# Side-chain choices for a minibinder against UPF0102 protein F9K43_27015

The binder covers a patch of the bacterial UPF0102 protein F9K43_27015 made up of the end of a helix, the proline-containing loop after it and the start of a strand. The binding effects described here, like the structures behind them, are computed rather than measured.

Target sequence: MTKARLEAGRIGEEAACRHLERTGLRIIARNCRTRFGELDAIAIDRETLVFVEVKTTRLGAAAGPVLPAHAVGRRKQMQVRRLARAWLAENLPPRYASIRFDVIGVSLDGSRPVAIEHIPGAF

Starting design, a helical minibinder of 89 residues: MSEKEANKEYDKILRKVYKKTKSKKAKKAMKKAFKQAEKNKGTNLDNISIDELFNLVQSIIVIILLGDLEEEELVKLLEKLKKKLEKLE

Computed backbone of the complex, before any changes:
């Protein structure tokens, strides 16, 4: 994995977390390691525990105009659900009554976030 | 019911839940969750709050449902326990 790709991922995740906070969610963990991989972010929205997948796209590759990067394939959905189960088995979150899986797409122009698309309950 | 009496009753129920759980994945997840709750308190569950017990039960239910572990009767029992915990709050 290149240094530039790692940096873009870091910038996208930071932008997503700032967005979550600006919209009223409280971040309880970032880059949460489990035995099966990492969860990008976990937040709480009132009594809903929210597992967040961040998808970062860089402009100017072969892609052309800014496109939402919010779609998450079934394989990735299953992986994120597995990561959530592993995290819940090893951590005690704040009080919650339900869970939700959100996707946040972040579009970068160079190193600058220029678009954020937040899909609550994406899967 | 006092908090200590509630904790004792719920510990008994959770042990029963663990024994009735057939899925290896569910048992492992519950065992880890119990150990984490005990570790956070530094001793045993005597000091766990009703709110923390609610969260533990809630997390076990979610783990079962997210994993499609086919433990319907167990989930019903845990939902009942969760309702009892809500009444104590």

The binder's third helix runs along the target from Arg85 to Phe101, while its second helix meets target Ala89 and Glu90. Each mutant is made from and compared with the current lead, initially the starting design.

## 1. Gln58Tyr

Gln58Tyr is computed to be strongly unfavorable. The third-helix glutamine lies against target Tyr96 and Ala97 and hydrogen-bonds to the Ala97 backbone. The mutant yields no reliable complex, perhaps because a rigid ring cannot fit along this stretch.

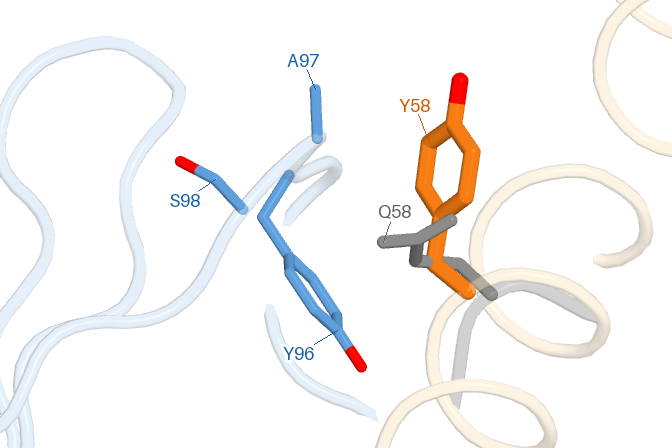
Gln58Tyr beside target Tyr96, Ala97 and Ser98, with the old side chain gray, the new one orange and target residues blue. Each close-up shows one of several predicted models, with close polar atoms joined by dashes; some don't hold up in repeat predictions, and the text doesn't count them.

## 2. Phe54Ile

Phe54Ile is computed to be favorable and becomes the current lead. Both side chains rest against target Arg95, and a backbone hydrogen bond between binder Ala33 and target Ala89 disappears. These contacts do not explain the gain.

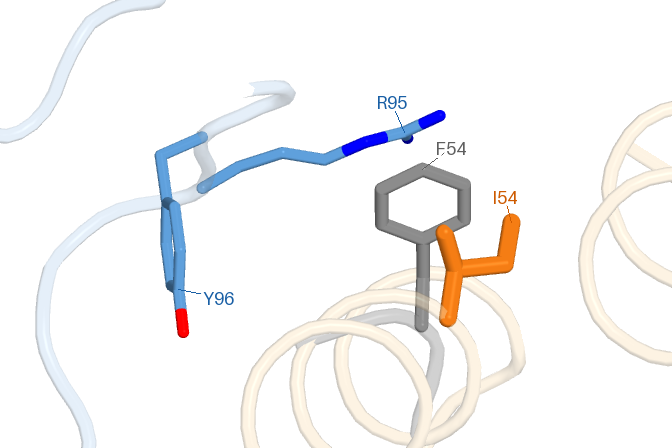
Phe54Ile next to target Arg95 and Tyr96.

## 3. Asn55Ser

The computed effect of Asn55Ser is favorable, so it is carried forward. Asparagine touches target Leu92 and Arg95 and hydrogen-bonds to the Pro93 backbone. Serine keeps only the hydrogen bond, which suggests that a smaller donor fits more comfortably against the loop.

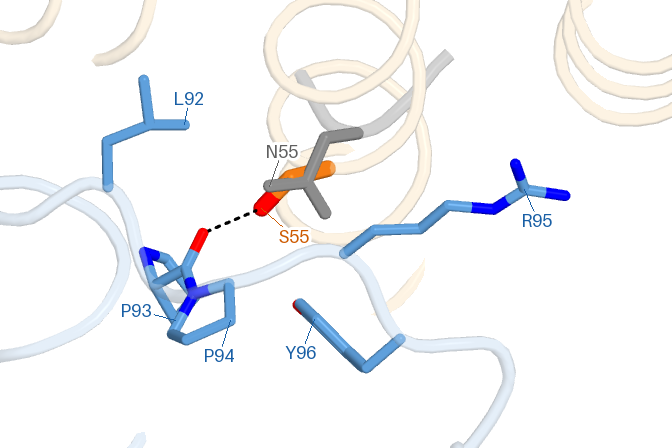
Asn55Ser against the target loop from Leu92 to Tyr96.

## 4. Ser55Met

Ser55Met is computed to be unfavorable. Methionine reaches target Leu92, Pro94, Arg95 and Tyr96 but gives up the Pro93 hydrogen bond, and binder Asp51 loses its packing against target Arg95. The added contacts, including one between binder Lys32 and target Glu90, apparently do not compensate.

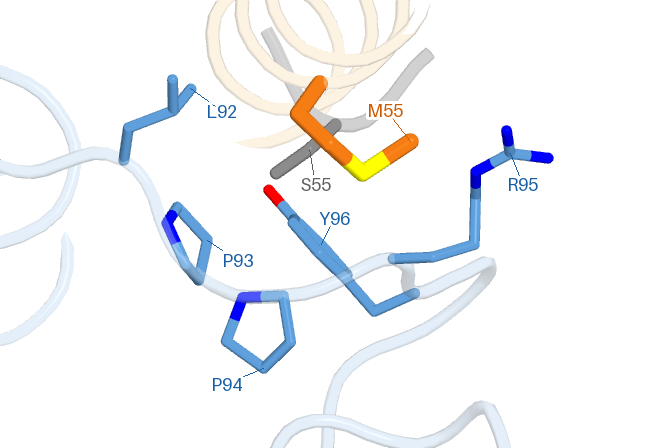
Ser55Met with target Leu92, Pro93, Pro94, Arg95 and Tyr96.

## 5. Ala33Phe

In the second helix, Ala33Phe is computed to be highly unfavorable. Alanine only grazes target Ala89, and with phenylalanine the binder cannot be placed with confidence. There is probably too little room between the helices for a ring.

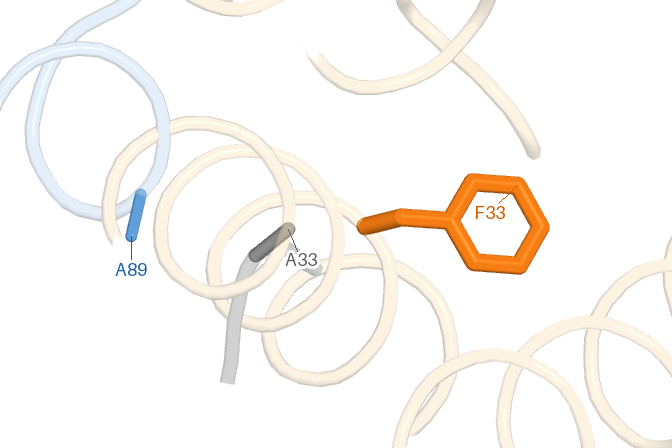
Ala33Phe near target Ala89, with the mutant laid onto the earlier design's pose.

## 6. Leu66Val

Leu66Val is computed to be neutral, and leucine stays. Leucine contacts target Arg85, Ile99 and Phe101, whereas the shorter valine meets Arg81 and Arg85. Binder Ile63 also loses its backbone hydrogen bond to target Arg85. The new Arg81 contact may offset these losses.

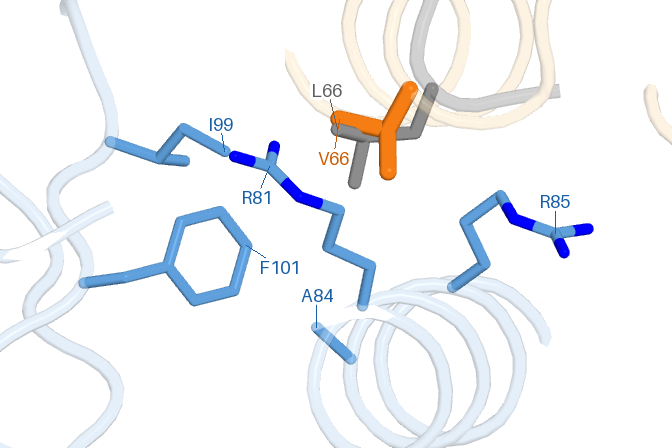
Leu66Val among target Arg81, Arg85, Ile99 and Phe101.

## 7. Asn40Arg

Asn40Arg makes essentially no computed difference and is not kept. This second-helix asparagine skims target Leu92, and arginine only brushes Asn91 and Leu92, as might be expected at the rim of an interface. Binder Lys32 gains packing against target Glu90 without evident benefit.

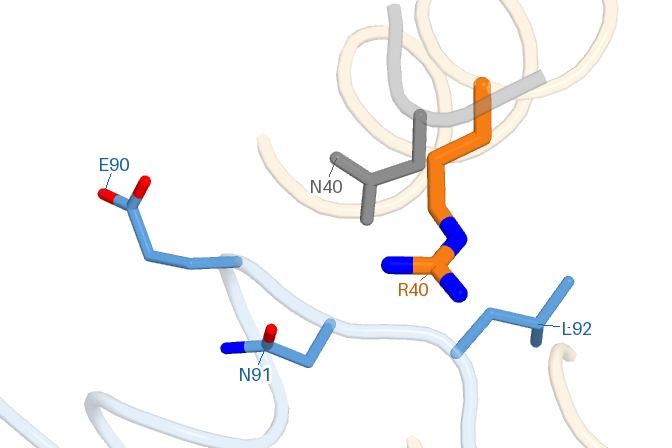
Asn40Arg near target Glu90, Asn91 and Leu92.

## 8. Leu56Arg

Leu56Arg is computed to be favorable and joins the current lead. Leucine hardly reaches target Leu92 from the third helix, while arginine settles against it, plausibly using the long hydrocarbon part of its side chain.

The second helix changes its contacts too. Binder Lys32 trades packing against target Ala89 for Glu90 and no longer sits near the like-charged target Arg35, while binder Gln36 loses its Glu90 contact. Reduced repulsion could therefore contribute.

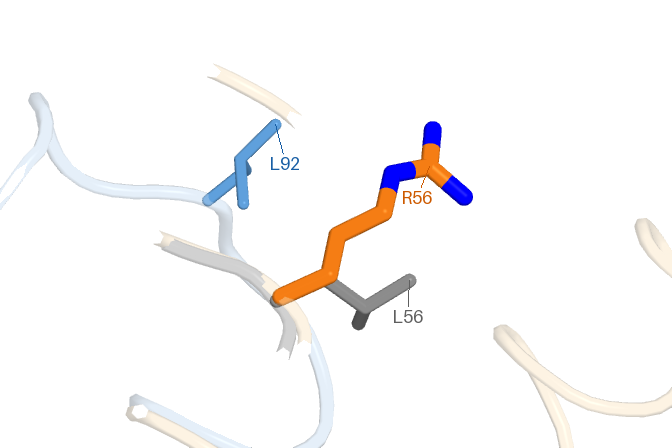
Leu56Arg beside target Leu92.

## 9. Glu86Ser

In the binder's fourth helix, Glu86Ser is computed to be unfavorable. Both residues make only marginal contact with target Arg95, so the contacts offer no clear cause.

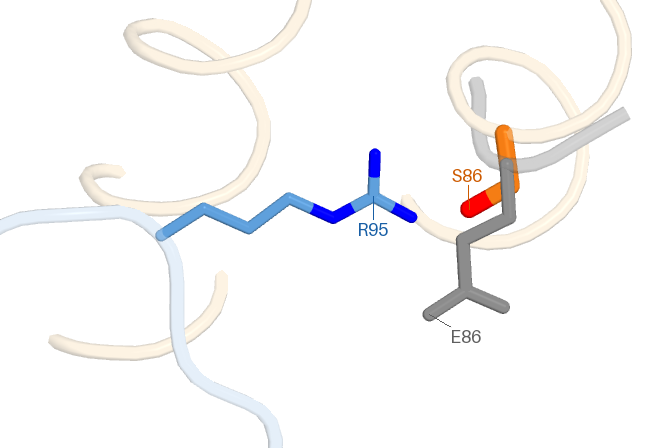
Glu86Ser near target Arg95.

## 10. Ser59Leu

For Ser59Leu, the computed effect is strongly unfavorable. Serine sits mid-interface on the third helix, touching target Leu88 and hydrogen-bonding to Tyr96 through both side chain and backbone. Leucine removes the hydroxyl and adds bulk, and either change could explain why no dependable binding mode emerges.

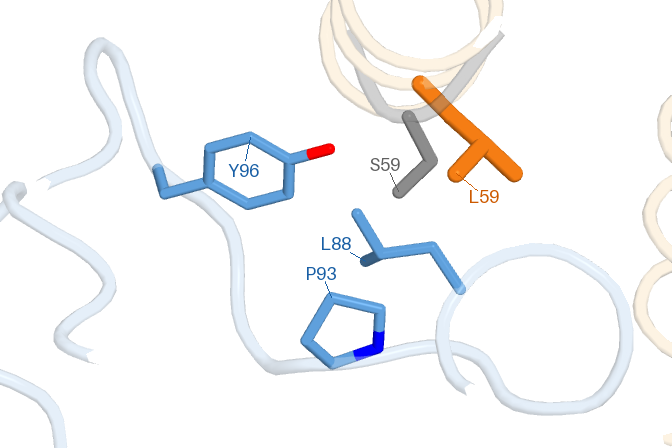
Ser59Leu with target Leu88, Pro93 and Tyr96.

## 11. Ser59Met

Ser59Met is also computed to be strongly unfavorable. Methionine is more flexible than leucine, yet it too gives no reliable complex. Together, the two mutants suggest that the space beside target Leu88 and Tyr96 suits a small hydrogen-bonding residue.

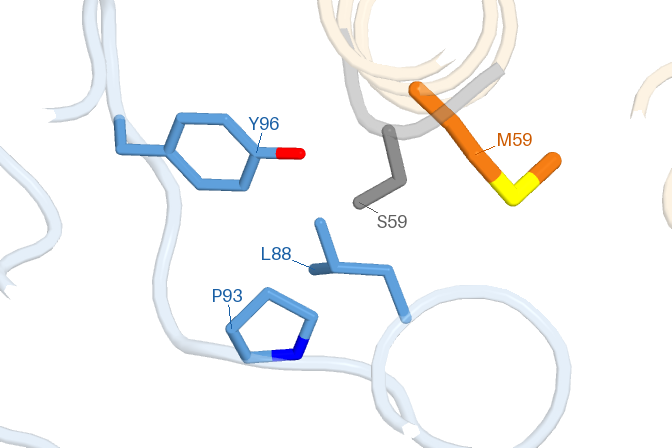
Ser59Met with target Leu88, Pro93 and Tyr96.

## 12. Ile54Thr

Ile54Thr is computed to be unfavorable. Threonine still lies against target Arg95, as isoleucine and phenylalanine do. Since isoleucine outranks both, a medium-sized aliphatic group may best match the arginine's hydrocarbon stem.

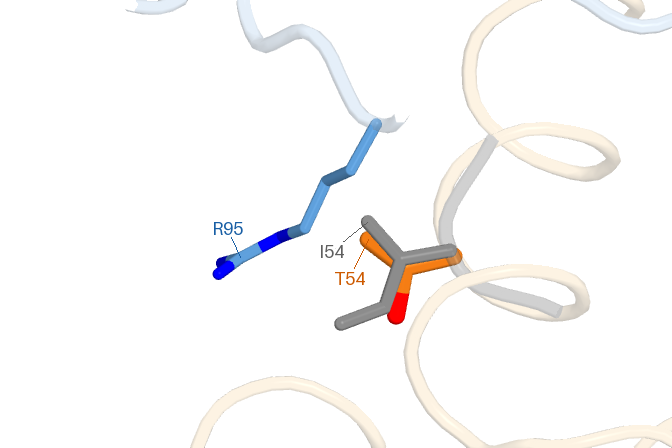
Ile54Thr against target Arg95.

## 13. Ser55Trp

Ser55Trp is computed to be very unfavorable. Serine's hydrogen bond to the target Pro93 backbone gives way to a complex too uncertain to interpret. Crowding is a likely cause, consistent with serine also outranking asparagine and methionine here.

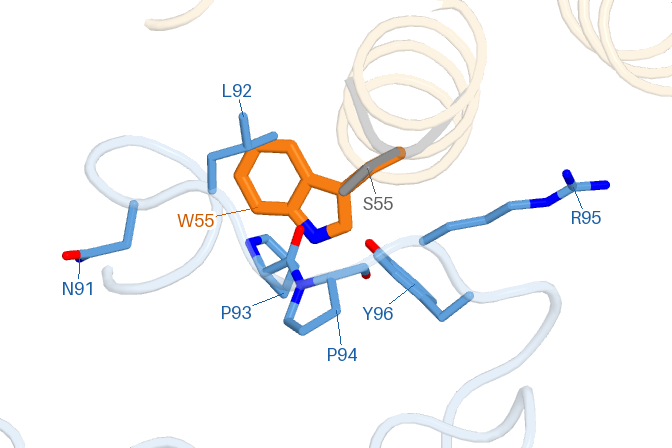
Ser55Trp by target Asn91 through Tyr96, with the mutant laid onto the earlier design's pose.

## 14. Glu86Tyr

Glu86Tyr is computed to be neutral, so glutamate remains. Tyrosine turns a glancing contact with target Arg95 into real packing. That packing might replace a longer-range attraction from glutamate, whereas serine supplies neither.

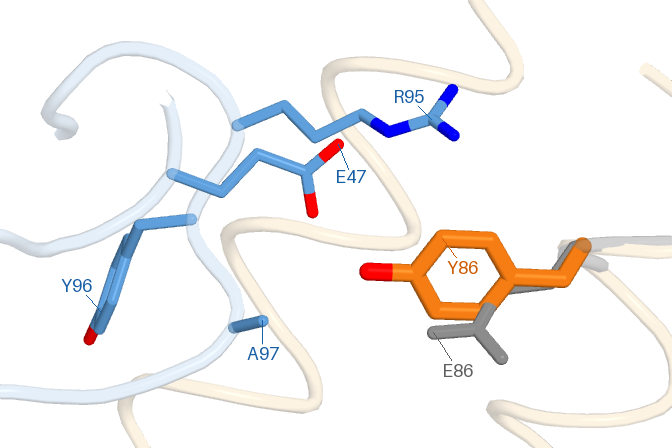
Glu86Tyr with target Glu47, Arg95, Tyr96 and Ala97.

## 15. Lys25Leu

Lys25Leu is computed to be favorable and is carried forward. The second-helix lysine has no steady partner on the target, but leucine lies across target Arg85, Ala86 and Ala89. Binder Ile63 also gains packing against Arg85. The two alanines and the arginine stem appear to offer a shallow nonpolar surface that leucine covers well.

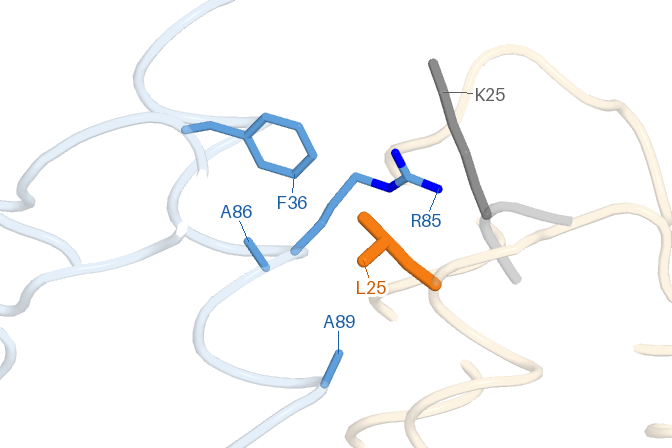
Lys25Leu with target Phe36, Arg85, Ala86 and Ala89, with the old binder laid onto the new pose.

## 16. Gln58Met

The computed effect of Gln58Met is neutral, and glutamine stays. Methionine preserves the packing against target Tyr96 and Ala97 without the backbone hydrogen bond. Considering the tyrosine result, a slim, flexible shape seems more important here than that bond.

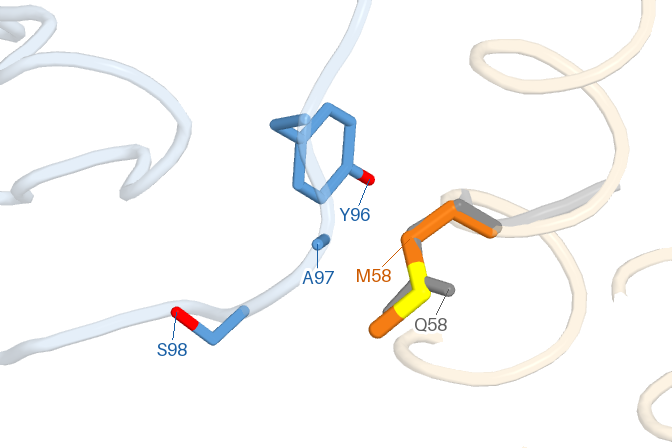
Gln58Met beside target Tyr96, Ala97 and Ser98.

## 17. Ile63Tyr

Ile63Tyr is computed to be strongly unfavorable. Isoleucine nestles against target Arg85, Leu88 and Ala89, and its backbone hydrogen-bonds to Arg85. Tyrosine retains only the Arg85 packing. Binder Leu25 also loses contact with target Ala86, and binder Lys28 loses its packing and salt bridge with target Glu90, suggesting that the ring wedges the helices apart.

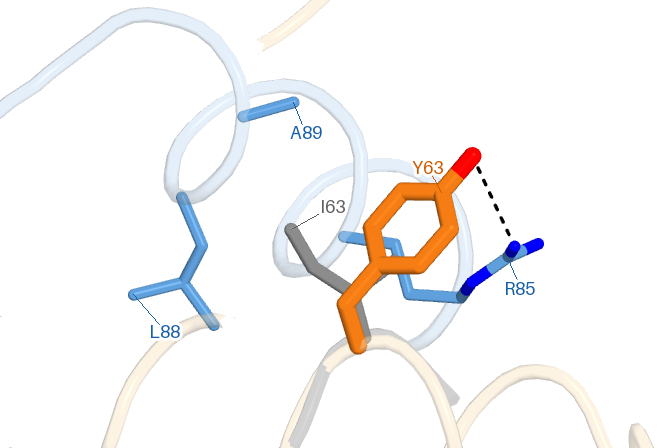
Ile63Tyr against target Arg85, Leu88 and Ala89.

## What this target wants from a binder

The best design of the series carries Lys25Leu + Phe54Ile + Asn55Ser + Leu56Arg. Together these are computed to be strongly favorable relative to the start, and the interface is predicted with confidence.

Final sequence: MSEKEANKEYDKILRKVYKKTKSKLAKKAMKKAFKQAEKNKGTNLDNISIDELISRVQSIIVIILLGDLEEEELVKLLEKLKKKLEKLE

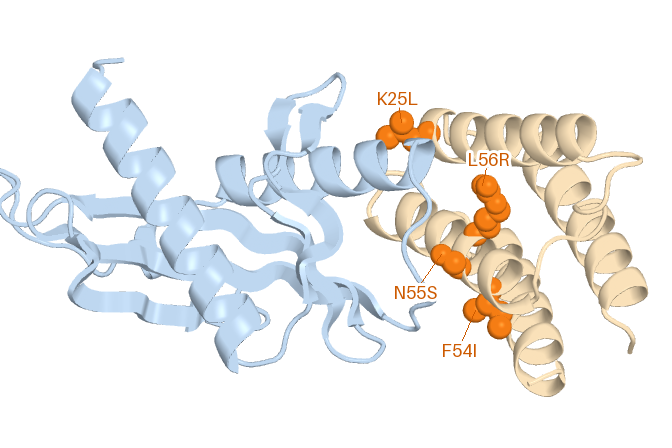
The whole final complex, with the target pale blue, the binder pale orange and side chains that differ from the start as orange spheres.

The predictions favor an interface carried by the binder's third helix, with small polar residues facing the target loop: Ser55 for the Pro93 backbone and Ser59 for Tyr96. Further along, binder Val62, Ile63 and Leu66 cover the nonpolar surface around target Leu88 and Ile99, with valine tolerated at position 66.

Around this center, they favor binder Leu25 on the target helix, Ile54 against target Arg95, Arg56 against target Leu92, and a flexible glutamine or methionine at position 58. At binder position 86, glutamate or tyrosine is preferred to serine. The modelled salt bridges, from binder Lys28 and Lys32 to target Glu90 and from binder Asp51 and Glu89 to target Arg95, are not tested directly.

The main thing the predictions disfavor is bulk where the chains approach closely: aromatic rings at binder positions 33, 55, 58 and 63, methionine at 55, and leucine or methionine at 59.